# Designing a nanobody against a bacterial RelE-domain-containing protein

Target, a bacterial RelE-domain-containing protein: MTYKLVLSDEVRKQLKKMDKHVGLMLAKDMKKRLDGLTNPRQIGKALTGQFKGLWRYRVGSYRVICHIIDDELVVLALEVGHRKEIYK

Starting nanobody, numbered sequentially along its chain: QVQLQESGGGLVQAGGSLRLSCAASGGYASLIPMAWFRQAPGKAREFAAGISSNGIRTDYEDSVKGRFTISRDNAKNTMYLQMNSLKPEDTAVYYCAALSLRALFGGWREENVFYWGKGTQVTVSS

Folding the sequences together gives this model.
Amino acid sequence: MTYKLVLSDEVRKQLKKMDKHVGLMLAKDMKKRLDGLTNPRQIGKALTGQFKGLWRYRVGSYRVICHIIDDELVVLALEVGHRKEIYK
Amino acid sequence: QVQLQESGGGLVQAGGSLRLSCAASGGYASLIPMAWFRQAPGKAREFAAGISSNGIRTDYEDSVKGRFTISRDNAKNTMYLQMNSLKPEDTAVYYCAALSLRALFGGWREENVFYWGKGTQVTVSS
């Protein structure tokens, strides 16, 4: 069983606001890294505190915050940003 | 996408109480931070209260601390603002907002708002 990457509207807006080349490459890299995973928790970092219940993934110099929906086999991307903007 | 619907506004005498509700529709509304902003007549819209997606963190503007309490019920996808000890200065249009997770790093600013509600009027008479 594999998990499907789904981008929230918020992530779609964030990618659209980026430089066109950067946004297209980041979307492609996110799909390559996060779509089709068999164990999304193995390669992600579980977040704590005010982000408890969410997971953070590394995609190049960017970080993606996701929610894992096991019943639907979905990794839902909620936020994407440069590593300097997405940290604890 | 997320749609926000405020309710509970109205006219109340000073010293009174009012509870605002913001119903969110959308599959992931419970996963993002939410806030109340308010706009008094002739003033810029300003932050009043904010709450993280899991409810662990709440923040308040100084002028409402101790009088307002923000909460959320993620099972109902609804955020609340309990407003006690209301003053004429609290008269404003109150807006529900859903925000980027970045709000939890750099503050509750309008630039981090993804979605706004239509607003509900609160009028506090003396």

All structures and binding outcomes described here were predicted by computation, and none was measured in an experiment.

## 1. R109T

The first candidate carried R109T in the nanobody's CDR3 and was expected to leave affinity essentially unchanged. Neither Arg109 nor the threonine that replaced it made a lasting contact with the target, which probably explains why losing a long, charged side chain mattered so little. The starting design remained the parent sequence.

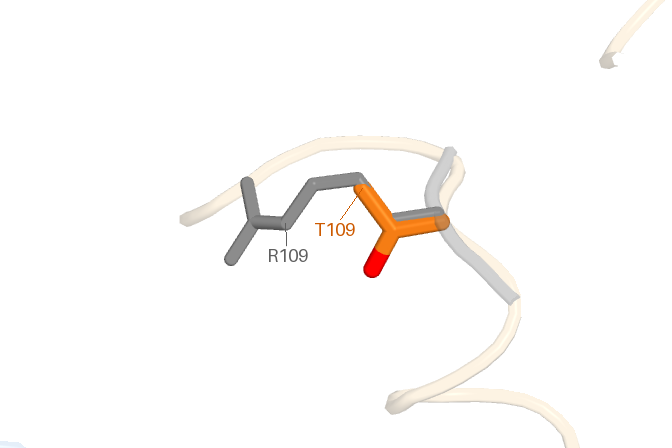
Close-up of R109T, with the old side chain gray and the new one orange; target residues, blue in these views, are too distant to be drawn here. Throughout, dashed lines are the polar contacts of just the one model drawn; the text counts only contacts that most of the models share.

## 2. S100H

The CDR3 mutation S100H was expected to reduce affinity greatly. Ser100 had formed a hydrogen bond with the target's Glu79, whereas the histidine variant could not be placed reliably on the target. Histidine can also form hydrogen bonds, but its ring may have been too bulky for a site that suited a small hydroxyl group. Serine was retained.

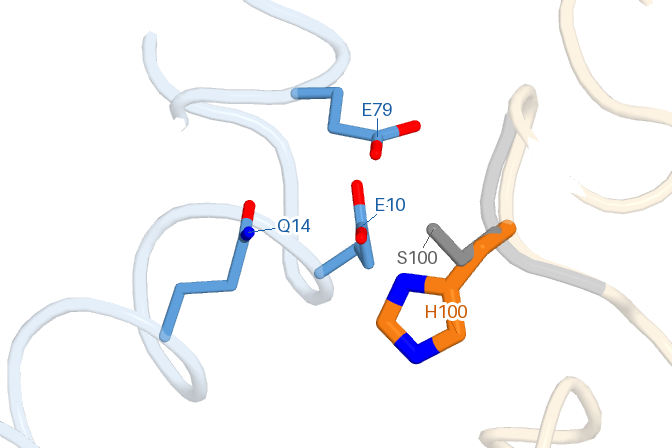
S100H, shown with target residues Glu10, Gln14 and Glu79.

## 3. Y28F

In CDR1, Y28F brought a large predicted reduction in affinity and was discarded. Tyr28 had rested against the target's Glu10, Leu76 and Leu78 while hydrogen bonding to Glu10. Phenylalanine keeps the ring but lacks the hydroxyl, suggesting that the polar tip mattered in this parent sequence, although the candidate's modelled complex was too uncertain to confirm it.

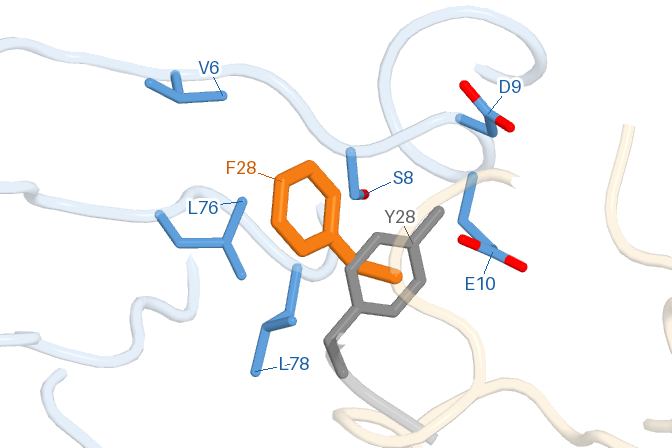
Y28F among target residues that include Glu10, Leu76 and Leu78.

## 4. N54S

The next candidate, N54S in CDR2, was expected to reduce affinity. Asn54 had hydrogen bonded to the backbone of Gly49 and Gln50 in a target loop and lain against Gln50. No dependable binding arrangement emerged for the variant. Serine is polar but shorter, and may have been unable to reach the same backbone groups. The mutation was dropped.

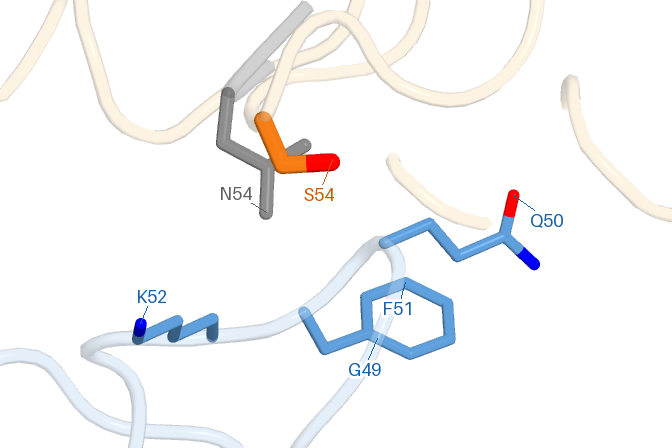
N54S beside target residues Gly49, Gln50, Phe51 and Lys52.

## 5. N54D

At the same position, N54D was also expected to reduce affinity, and the parent sequence stood. The candidate's placement on the target was uncertain. Aspartate has nearly the shape of asparagine, but its charged carboxylate cannot donate a hydrogen bond, so shape alone seemed insufficient to engage the target's loop.

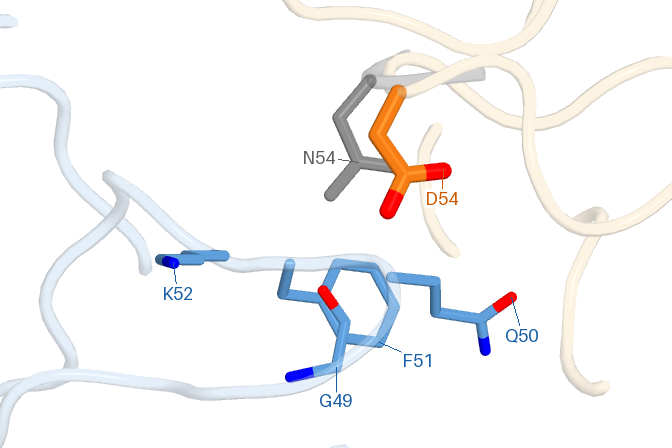
N54D with the target segment from Gly49 to Lys52.

## 6. L104M

Predicted affinity stayed about the same with L104M in CDR3. Met104 lay against the target's Gln50 and Phe51, just as Leu104 had. The site apparently accepted either hydrophobic side chain of this size, and with no advantage to methionine, leucine was kept.

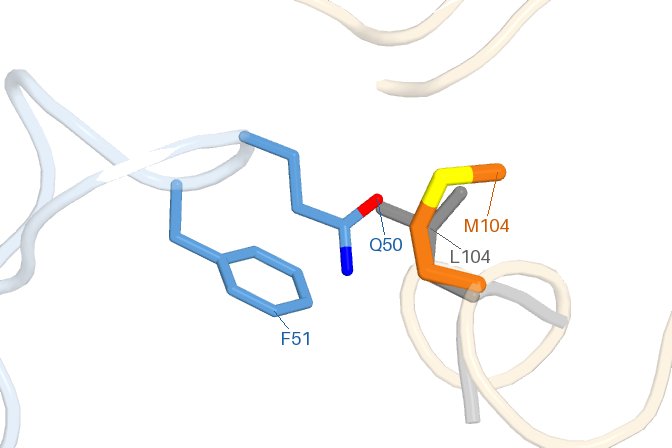
L104M next to target residues Gln50 and Phe51.

## 7. N54I

The CDR2 mutation N54I was expected to reduce affinity sharply and was rejected. Isoleucine's side chain cannot reproduce the hydrogen bonds from Asn54 to the target backbone, and its branching may also have crowded the loop. These remained inferences, because no trustworthy complex was obtained.

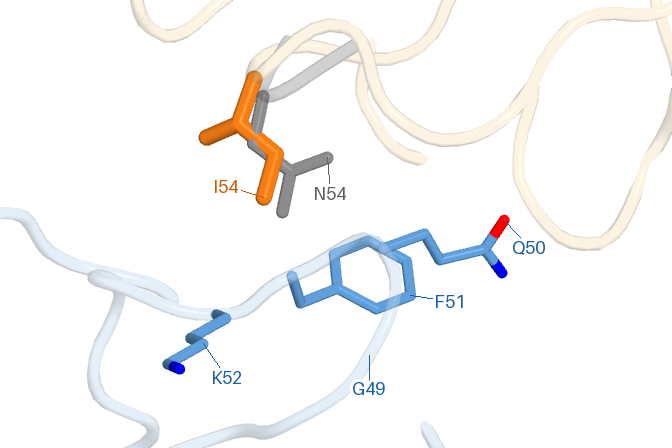
The N54I variant laid onto the parent sequence's pose, with target residues Gly49 to Lys52.

## 8. N54A

Trimming the same side chain with N54A likewise gave a large expected reduction in affinity. The binding arrangement was again unresolved. Since alanine is unlikely to crowd anything, the missing polar group offered the simplest explanation, consistent with the milder penalties for serine and aspartate. Asn54 stayed.

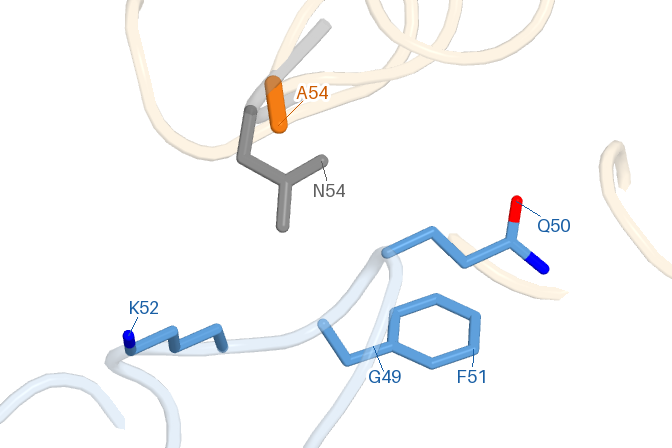
N54A near target residues Gly49, Gln50, Phe51 and Lys52.

## 9. I32K

The CDR1 mutation I32K was expected to enhance affinity greatly. Ile32 had only grazed Glu10 on a target helix, whereas Lys32 lay against that residue and formed a salt bridge with it. Lysine's long, flexible chain and positive tip are well suited to reaching an acidic neighbor.

Other nanobody contacts shifted too. Tyr28 reached the target's Ile69, Asn54 gained a hydrogen bond to the backbone of the target's Lys52, and Phe114 moved from the target's Gln14 to Glu79. The salt bridge was the likeliest source of the gain, though these adjustments may have contributed. This candidate became the parent sequence.

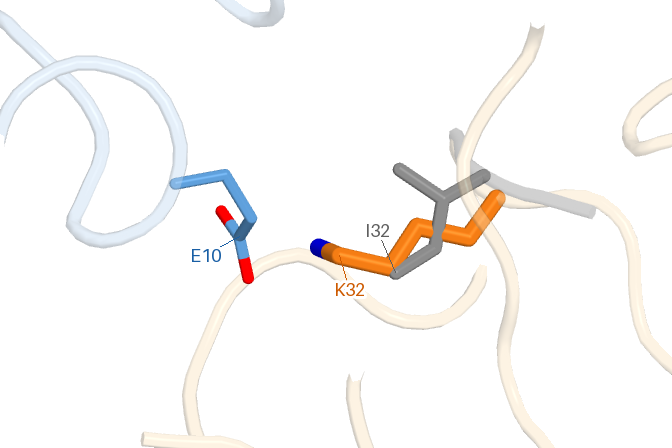
I32K with the target's Glu10.

## 10. Y115W

A large reduction in affinity was predicted for Y115W in CDR3. Tyr115 had both hydrogen bonded to the target's Glu10 and pressed against it, but Trp115 kept only the hydrogen bond. The nanobody's Tyr28 and Phe114 also lost their contacts with the target's Ile69 and Glu79, respectively. The larger ring may have fitted poorly and unsettled the surrounding interface, and it was not adopted.

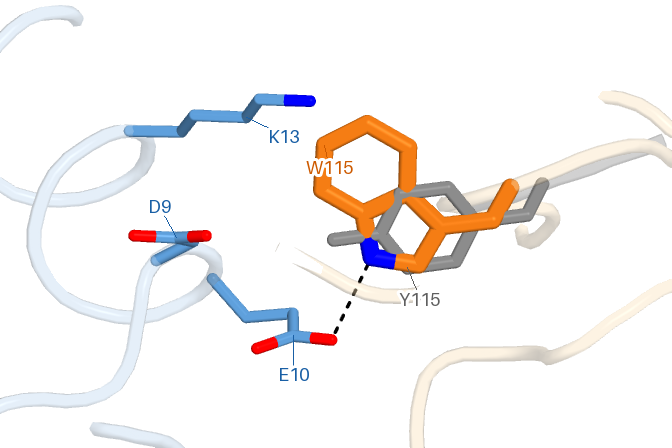
Y115W alongside target residues Asp9, Glu10 and Lys13.

## 11. L31F

Introducing L31F into CDR1 was expected to reduce affinity. Leu31 had sat against the target's His67 and Leu78. Phe31 kept His67 but exchanged Leu78 for Ile69 and Leu76, and new contacts appeared elsewhere with the target's Asp9, Lys13 and Glu72.

However, the nanobody's Lys32 no longer lay closely against Glu10, and Asn54 lost its hydrogen bond to the target's Gly49 and its close fit with Gln50. The ring may have shifted the nanobody, trading useful contacts for less useful ones. Leu31 was retained.

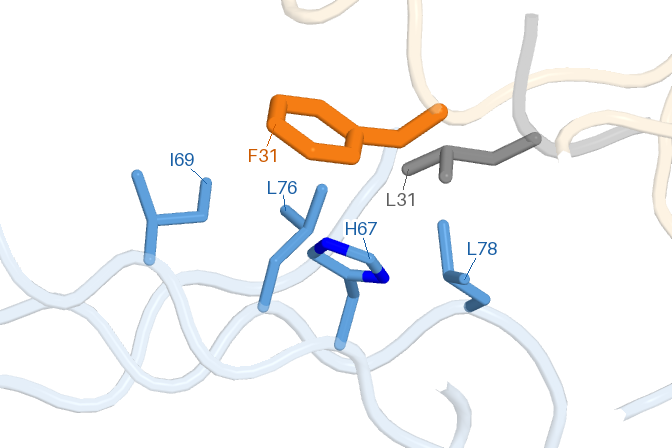
L31F with target residues His67, Ile69, Leu76 and Leu78.

## 12. K32G

The CDR1 mutation K32G was expected to reduce affinity substantially. Gly32 made no persistent target contact, so the salt bridge to Glu10 disappeared. The nanobody's Leu31 also parted from the target's Leu78, and Asn54 from Gln50. New contacts from its Arg102 and Tyr115 to the target's Glu79 and Asp9 evidently did not compensate. The result supported the value of lysine, which was kept, although glycine may also have loosened CDR1.

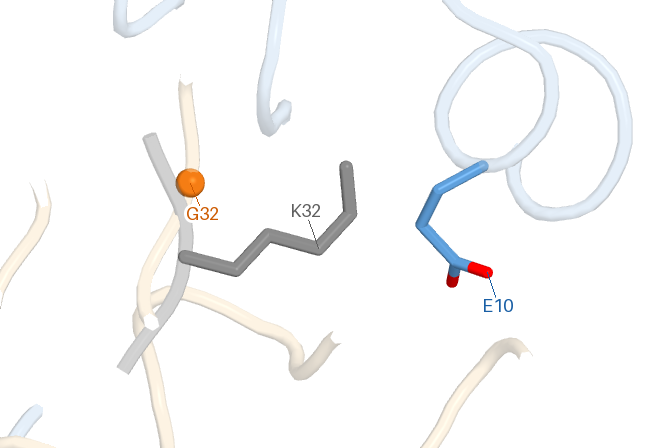
K32G beside the target's Glu10.

## 13. N54V

With N54V in CDR2, predicted affinity fell steeply. Val54 still touched the target's Gln50, but the hydrogen bonds to the backbone of Gly49, Gln50 and Lys52 were gone. This candidate was set aside, and it suggested more directly than the earlier ones that touching the loop could not substitute for hydrogen bonding to it.

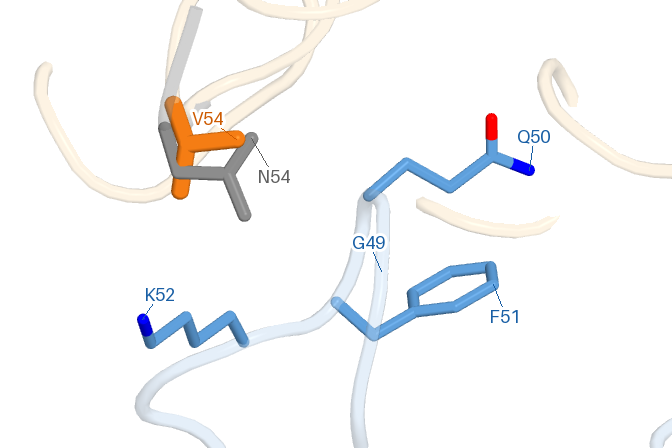
N54V with target residues Gly49 to Lys52.

## 14. L31M

The candidate carrying L31M in CDR1 was expected to have much lower affinity and was not kept. Met31 preserved leucine's contacts with the target's His67 and Leu78 and added Ile69. Meanwhile, the nanobody's Arg102 settled against the target's Glu79 as Phe114 left it. These modest changes did not explain so large a penalty.

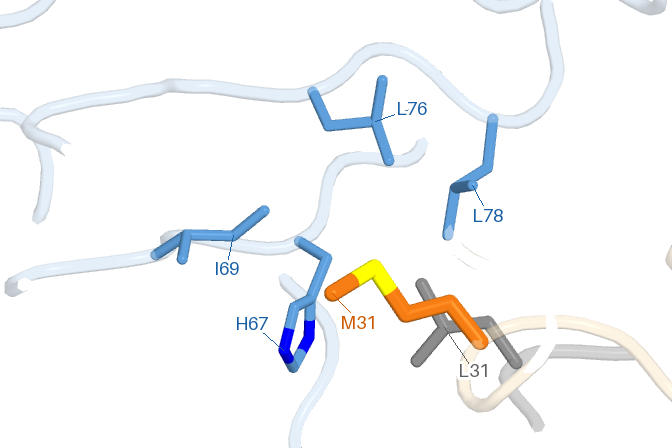
L31M among target residues His67, Ile69, Leu76 and Leu78.

## 15. F105I

In CDR3, F105I was expected to enhance affinity. Phe105 had contacted the target's Phe51 and Ile86 in the parent sequence, whereas Ile105 contacted Phe51 and Tyr87. A smaller aliphatic side chain may have fitted these aromatic residues more comfortably than another ring did. The mutation joined I32K in the new parent sequence.

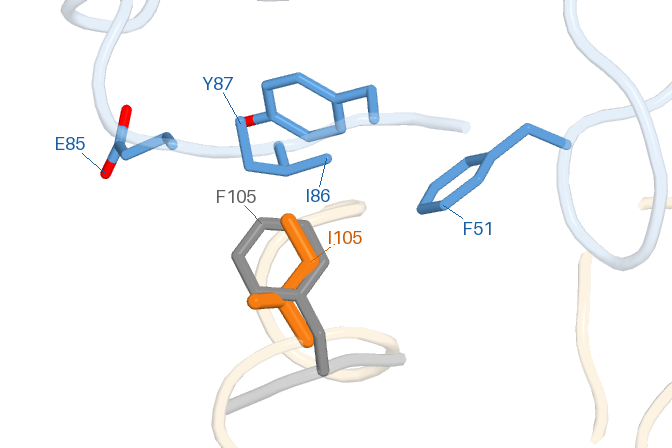
F105I with target residues Phe51, Glu85, Ile86 and Tyr87.

## 16. I56V

The CDR2 mutation I56V made no appreciable difference to expected affinity. Ile56 had only brushed the target's Gly49, and Val56 sat more closely against it. Such a small contact, apparently at the edge of the interface, probably contributed little. The parent sequence was unchanged.

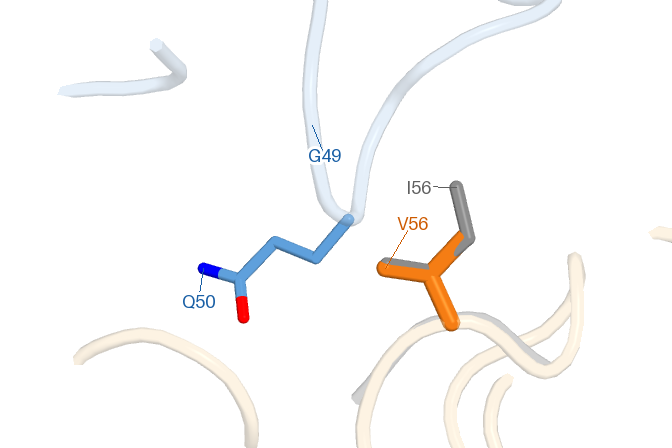
I56V near target residues Gly49 and Gln50.

## 17. N54F

Placing an aromatic ring in CDR2 through N54F was expected to reduce affinity severely. The variant could not be positioned with any certainty and was discarded. Like the other nonpolar replacements, phenylalanine had no side-chain group to take over asparagine's hydrogen bonds to the target backbone, which was the probable common cause.

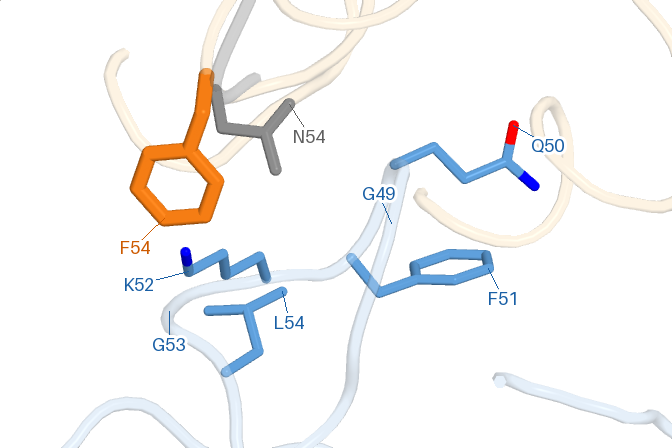
The N54F variant laid onto the parent sequence's pose, with target residues Gly49 to Leu54.

## 18. I105L

The CDR3 mutation I105L was expected to enhance affinity and was carried forward. Leu105 touched the same target residues as Ile105, namely Phe51 and Tyr87, so the contacts alone did not account for the gain. Leucine branches farther from the backbone than isoleucine does, which may have allowed a better fit against the rings.

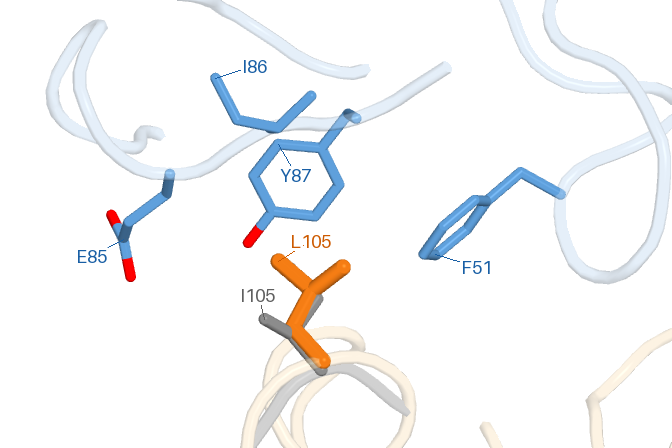
I105L beside target residues Phe51, Glu85, Ile86 and Tyr87.

## The final design and what the target wants

The best design differed from the start by I32K and F105L. Its interface was modelled with confidence, and it was expected to have much higher affinity than the starting nanobody.

Final nanobody: QVQLQESGGGLVQAGGSLRLSCAASGGYASLKPMAWFRQAPGKAREFAAGISSNGIRTDYEDSVKGRFTISRDNAKNTMYLQMNSLKPEDTAVYYCAALSLRALLGGWREENVFYWGKGTQVTVSS

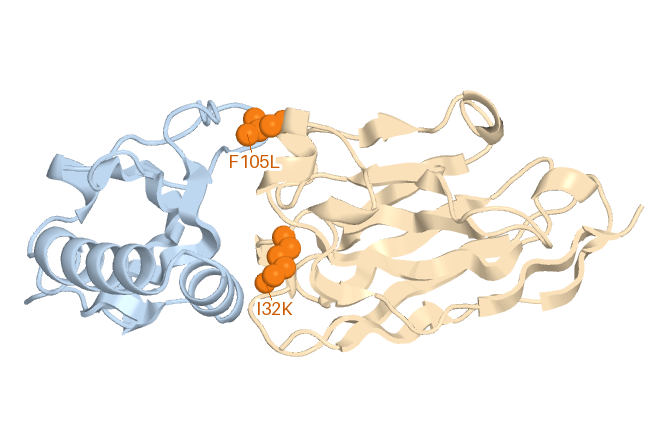
The whole final complex, with the target pale blue, the nanobody pale orange and the side chains that differ from the start shown as orange spheres.

The predictions favored positive charges and hydrogen bond donors opposite the target's acidic residues. The nanobody's Lys32 and Tyr115 engaged the target's Glu10, while its small Ser100 bonded to Glu79. Its Arg102 formed salt bridges with the target's Glu79 and Glu85, although that position was never varied. For the backbone of the target's Gly49 to Lys52 loop, the predictions preferred asparagine at nanobody position 54 over every replacement tried.

On the target's hydrophobic surfaces, the predictions favored leucine: at nanobody position 31 against His67 and Leu78, and at position 105 against Phe51 and Tyr87. Position 104 accepted leucine or methionine. The nanobody's Leu101, also never varied, lay against the target's Phe51, Leu54, Ile65 and Glu79. Tyrosine was preferred to phenylalanine at position 28 in the starting design, though in the final model it contacted only the target's Leu76.

The changes to avoid, according to the predictions, were nonpolar residues at nanobody position 54, glycine at 32, larger side chains such as histidine at 100 or tryptophan at 115, and phenylalanine or methionine at 31, even though those last substitutions reached additional target residues.